# Nanobody Design Against a FecR Domain-Containing Protein

The target is a FecR domain-containing protein from Pseudomonadota, possibly a single domain of it: MRAMAAAAVLAMLVAWPEAWLRLQADHRSSHVVQNVTLPDGSRAVLDADSAIAVRFDAHAREVELLRGRVWFEVSPDAQRRFGVRA

The starting nanobody, numbered sequentially along its chain, is: QVKLQQSGGGLVQPGGSLRLSCAASESVFRILLMGWYRQAPGNQRELVATINSGGTINYADSVKGRFTISRDNAKNTVYLQMNNLEPGDTAVYYCNLLEIDDSGWLYYYWGQGTQVTVSS

In silico complex, binder last:
Amino acid sequence: MRAMAAAAVLAMLVAWPEAWLRLQADHRSSHVVQNVTLPDGSRAVLDADSAIAVRFDAHAREVELLRGRVWFEVSPDAQRRFGVRA
Amino acid sequence: QVKLQQSGGGLVQPGGSLRLSCAASESVFRILLMGWYRQAPGNQRELVATINSGGTINYADSVKGRFTISRDNAKNTVYLQMNNLEPGDTAVYYCNLLEIDDSGWLYYYWGQGTQVTVSS
């Protein structure tokens, strides 16, 4: 029963990609470029119609590009790599 | 996780030379770019030099003709030879490395930085 319930929840989230994006995005832009300062002091410049999720912890600084295009100016940190995935 | 180990900084008189080294602690799945950045107190970090996987090199205009980037592919090490140093070259120098791993993540790694001071 748990496996069936988890599969149904996952399927619904996949079927509503815009709702999933809004639940997952930490920063979203509309039709204008948006400048964002990340928790480590890095700068992100979101192009129009873009969205990112930010997941920083003690081991890594990870940003997932959910939609659009983003430019980063990454702050140096020898202890935590900075990762991006689209 | 890859770590970048930097060496070679220090204090030098104007006109002097230093060589910086930056070694990756282990083999990297696919290196796309290695490079050097610097940051002086109160300033934004600026690009100094990069070398990509195909051997293409770019320099900041302020260092062209004085600095040389090179790479030892067997050791995953990048070097910066700095000649004819000027007081304006005083900064903390950071190496970095861009990889793409086998799961499709693009990761930037940074060294701890090394101080270069050009003063009489």

All structures here are computed rather than measured, as is every verdict on whether a change strengthens, weakens or maintains binding.

## CDR3 and target residues E62 and R81 to R85

The first design carries L106N/Y107R in CDR3. Binder L106 shares a backbone hydrogen bond with target V84, while Y107 hydrogen-bonds to target E62 and lies against E62, R81 and G83. The design comes out far behind the starting nanobody in the prediction. No reliable binding mode emerges, perhaps because arginine cannot replace the ring's packing and brings positive charge near target R81.

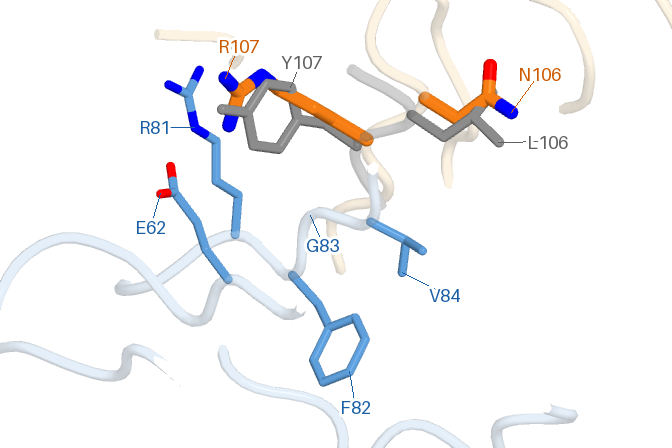
L106N/Y107R is overlaid on the earlier pose, with old side chains gray, new ones orange, and target E62 and R81 to V84 blue. Only one of the repeated predictions is pictured each time, with dashes for its possible hydrogen bonds; some don't hold up in repeat predictions, and the text doesn't count them.

L106V/Y107N replaces the same two residues, which face target V84 and the E62/R81 patch. It falls far behind, and its placement is uncertain. No charge is added here, so loss of the aromatic ring is a plausible common cause.

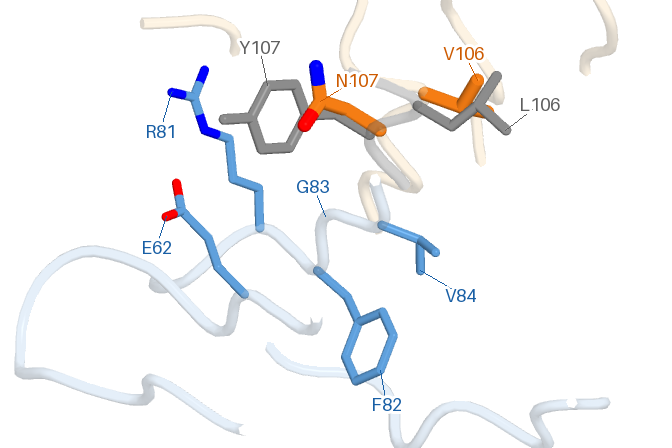
L106V/Y107N is overlaid on the earlier pose beside target E62, R81 and V84.

In G104Y/Y109V, the original glycine only grazes target R85, whereas Y109 rests against target R81 and hydrogen-bonds to it. The prediction puts this design far behind, without a dependable pose. Valine cannot supply that hydrogen bond, although added bulk at 104 could also be responsible.

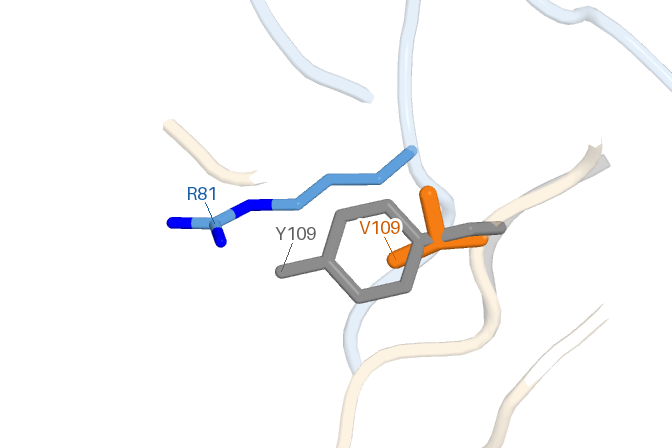
Y109V is shown beside target R81.

G104E/W105L alters the same glycine and the tryptophan that covers target E62, G83, V84 and R85. This design comes out behind. Its contacts cannot be assigned, but leucine is probably too small to span the surface that the indole ring covers.

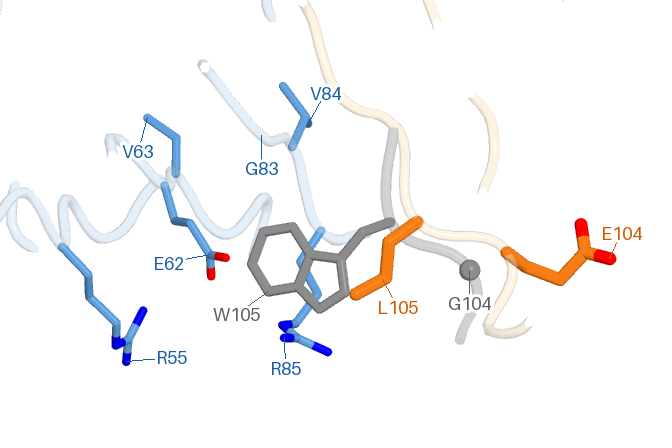
G104E/W105L is shown with target R55, E62, V63 and G83 to R85.

Y107I/Y109F replaces the tyrosines that hydrogen-bond to target E62 and R81, respectively. It trails by a wide margin and has no trustworthy pose. Both hydroxyls and one ring are gone, suggesting that hydrophobicity alone is insufficient at this pair of positions.

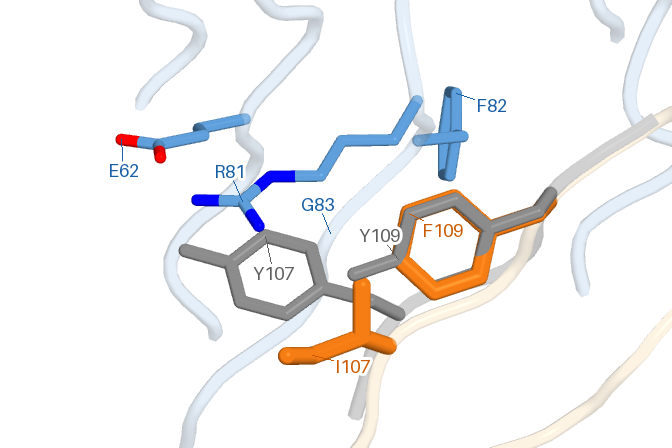
Y107I/Y109F is overlaid on the earlier pose near target E62 and R81 to G83.

G104D/L106S changes the glycine near target R85 and the leucine paired with target V84. The result is about level with the starting nanobody, which remains the working design. Binder D104 brushes target V84 and R85, and S106 keeps the backbone bond. A main-chain interaction presumably asks little of the side chain.

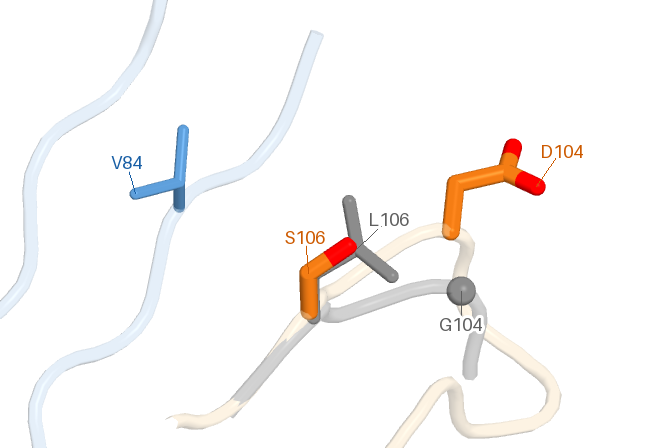
G104D/L106S is shown with target V84.

W105K/Y109W exchanges the tryptophan over target E62 and G83 to R85, along with the tyrosine on target R81. The design lands far behind, with no settled pose. Lysine lacks a flat packing face and tryptophan lacks tyrosine's hydroxyl, and either difference could matter.

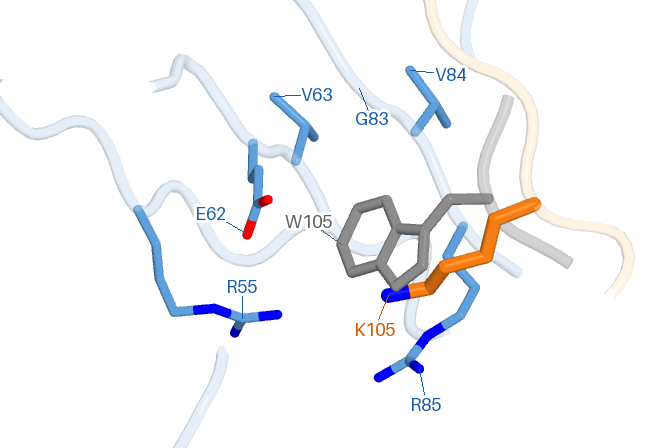
W105K is overlaid on the earlier pose near target E62 and G83 to R85.

L106F/Y109K alters the binder's partners for target V84 and R81. Predicted binding drops far behind, and the complex cannot be placed reliably. A likely contributor is lysine, which would set a like charge beside target R81 where a ring had been.

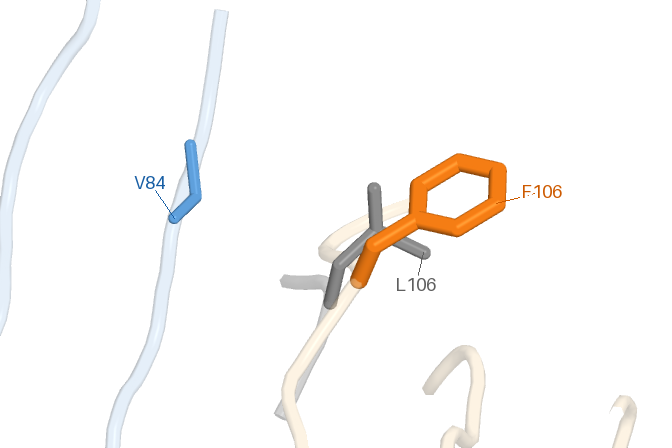
L106F is overlaid on the earlier pose beside target V84.

L106E/Y107G replaces the leucine paired with target V84 and the tyrosine over target E62, R81 and G83. It too finishes far behind, leaving no interpretable contacts. Glycine removes all side-chain packing at 107 and may loosen the neighbouring backbone.

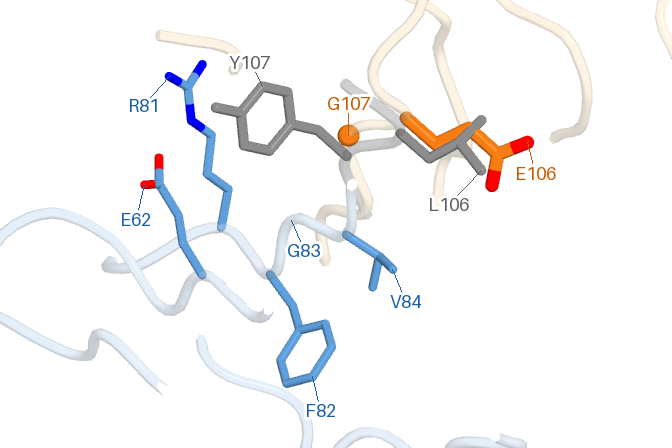
L106E/Y107G is overlaid on the earlier pose with target E62 and R81 to V84.

G104D/Y107R changes that same tyrosine and the glycine at the edge of target R85. This design comes out far behind and lacks a credible pose. Because G104D is tolerated alongside L106S, arginine at 107 is the likelier cause.

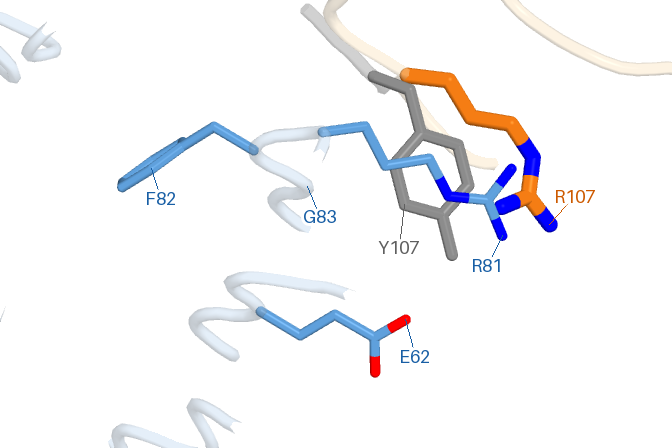
Y107R is overlaid on the earlier pose near target E62 and R81 to G83.

I100L/Y107W changes a CDR3 isoleucine with no consistent target contact and the tyrosine bonded to target E62. It comes out ahead and becomes the working design. W107 loses the hydrogen bond but lies against target E62, R81, F82 and G83, and binder Y108 now also presses against F82. A broad aromatic face appears to matter more here than the hydroxyl, though a contribution from I100L cannot be excluded.

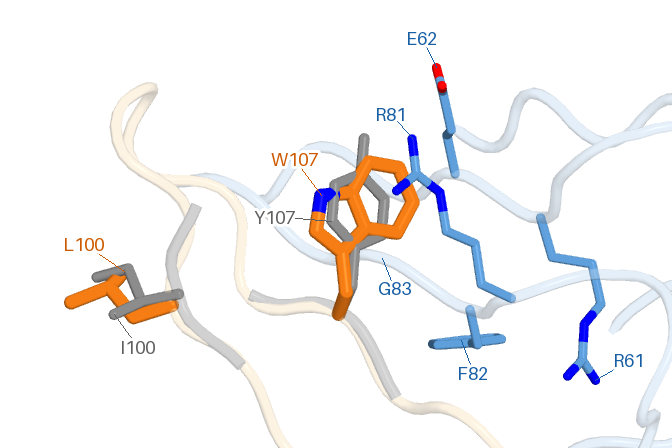
I100L/Y107W is shown with target R61, E62 and R81 to G83.

L106I/W107R replaces the leucine paired with target V84 and the new tryptophan spanning target E62 and R81 to G83. The prediction places it far behind the working design, with no clear binding mode. The result again fits a need for an aromatic ring at 107.

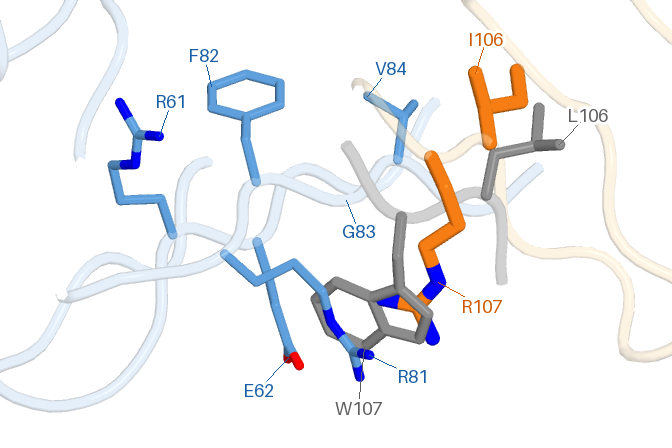
L106I/W107R is shown with target R61, E62 and R81 to V84.

## The surface around target V74, R81 and F82

L106W/Y108W changes two residues whose backbones hydrogen-bond to target V84 and F82, respectively, with Y108 also resting against F82. The design moves ahead, and both changes are carried forward. The backbone bonds persist, and W108 contacts target V74, F82 and V84. Better coverage of this hydrophobic patch may explain the gain, although W106 could also help without making new contacts.

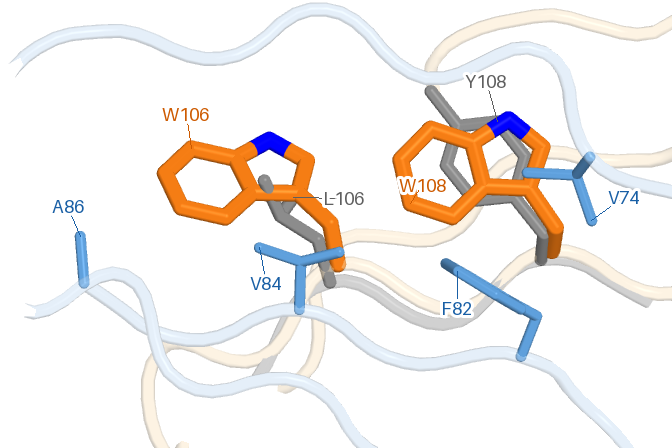
L106W/Y108W is shown with target V74, F82, V84 and A86.

L33S/W108V alters a CDR1 leucine that has no persistent target contact, together with the tryptophan on that hydrophobic patch. It comes out ahead in the prediction and takes over as the working design. V108 retains the backbone bond to target F82 but packs only against V74. The contacts do not explain the gain. Valine's preference for an extended backbone might suit the strand pairing, or S33 might act indirectly.

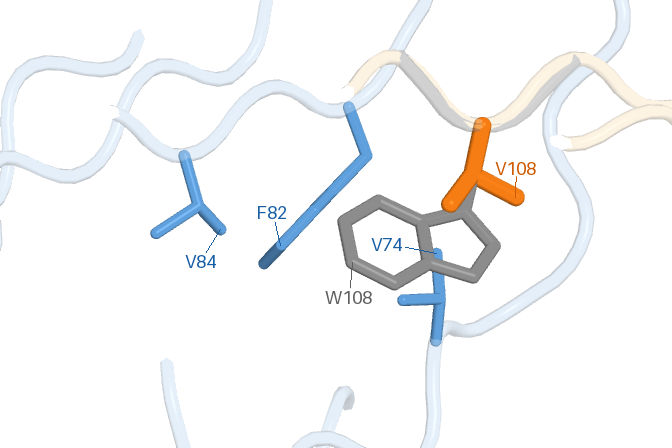
W108V is shown with target V74, F82 and V84.

V108I/Y109H replaces the valine against target V74 and the tyrosine bonded to target R81. This design falls far behind. I108 keeps the backbone bond and adds packing against target F82, but H109 touches R81 without hydrogen-bonding, and binder K3 loses its bond to the backbone of target Q79. The lost polar interactions probably outweigh the extra packing.

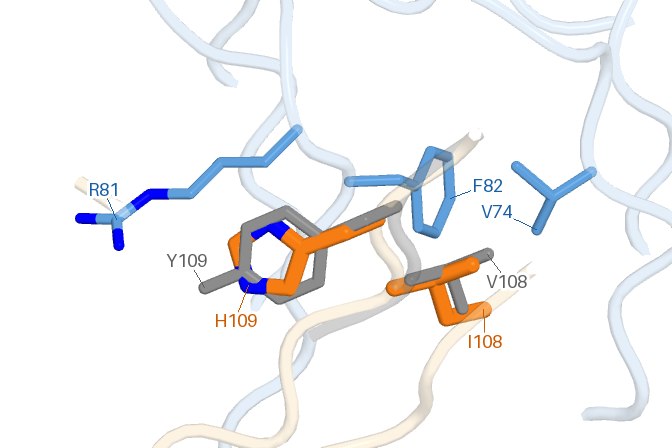
V108I/Y109H is shown with target V74, R81 and F82.

V108L/Y109N changes the same partners of target V74 and R81. The prediction leaves it far behind the working design. L108 preserves valine's contacts, while N109 meets R81 without a hydrogen bond. Binder E99 gains a salt bridge to R81, but K3 loses its bond to target Q79, and binder W110 no longer packs against target V74 and S75. Tyrosine at 109 may help seat the neighbouring framework, a role the salt bridge apparently cannot fill.

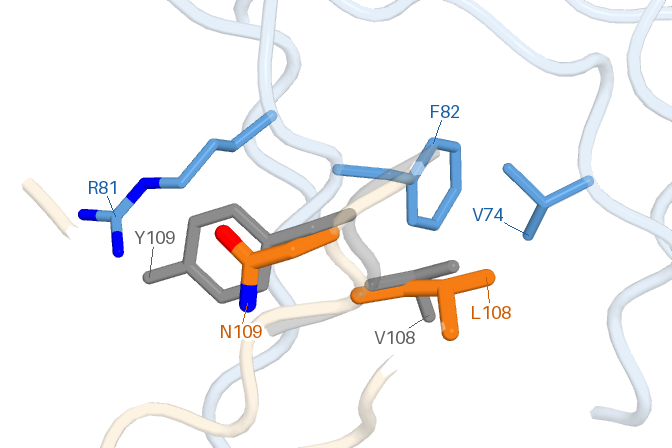
V108L/Y109N is shown with target V74, R81 and F82.

## The interface as a whole

The best design carries L33S/I100L/L106W/Y107W/Y108V and comes out far ahead of the start, with a confidently predicted interface: QVKLQQSGGGLVQPGGSLRLSCAASESVFRILSMGWYRQAPGNQRELVATINSGGTINYADSVKGRFTISRDNAKNTVYLQMNNLEPGDTAVYYCNLLELDDSGWWWVYWGQGTQVTVSS

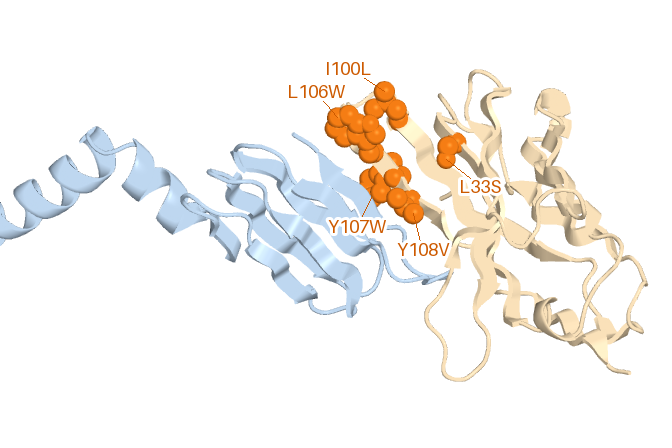
The final complex shows the target in pale blue and the binder in pale orange, with side chains that differ from the start as orange spheres.

The predictions favor a CDR3 that pairs with the target's strand, through backbone hydrogen bonds from binder positions 106 and 108 to target V84 and F82. These positions allow some variety: leucine, serine and tryptophan all keep the bond at 106, and a hydrophobic residue as small as valine suffices at 108 to reach target V74.

The alternating positions appear more demanding. The favored residues are tryptophan at 105 over target E62 and G83 to R85, tryptophan at 107 over E62 and R81 to G83, and tyrosine at 109, which both contacts and hydrogen-bonds to R81. Binder framework residues Q1, K3, R45, Y94 and W110 complete the interface along the target loop from V74 to R81.

The changes to avoid are non-aromatic residues at 105 or 107 and replacements of Y109, even aromatic ones. Every design containing such a change comes out behind in the prediction, although each also carries a second change, so these preferences are inferred from the overall pattern.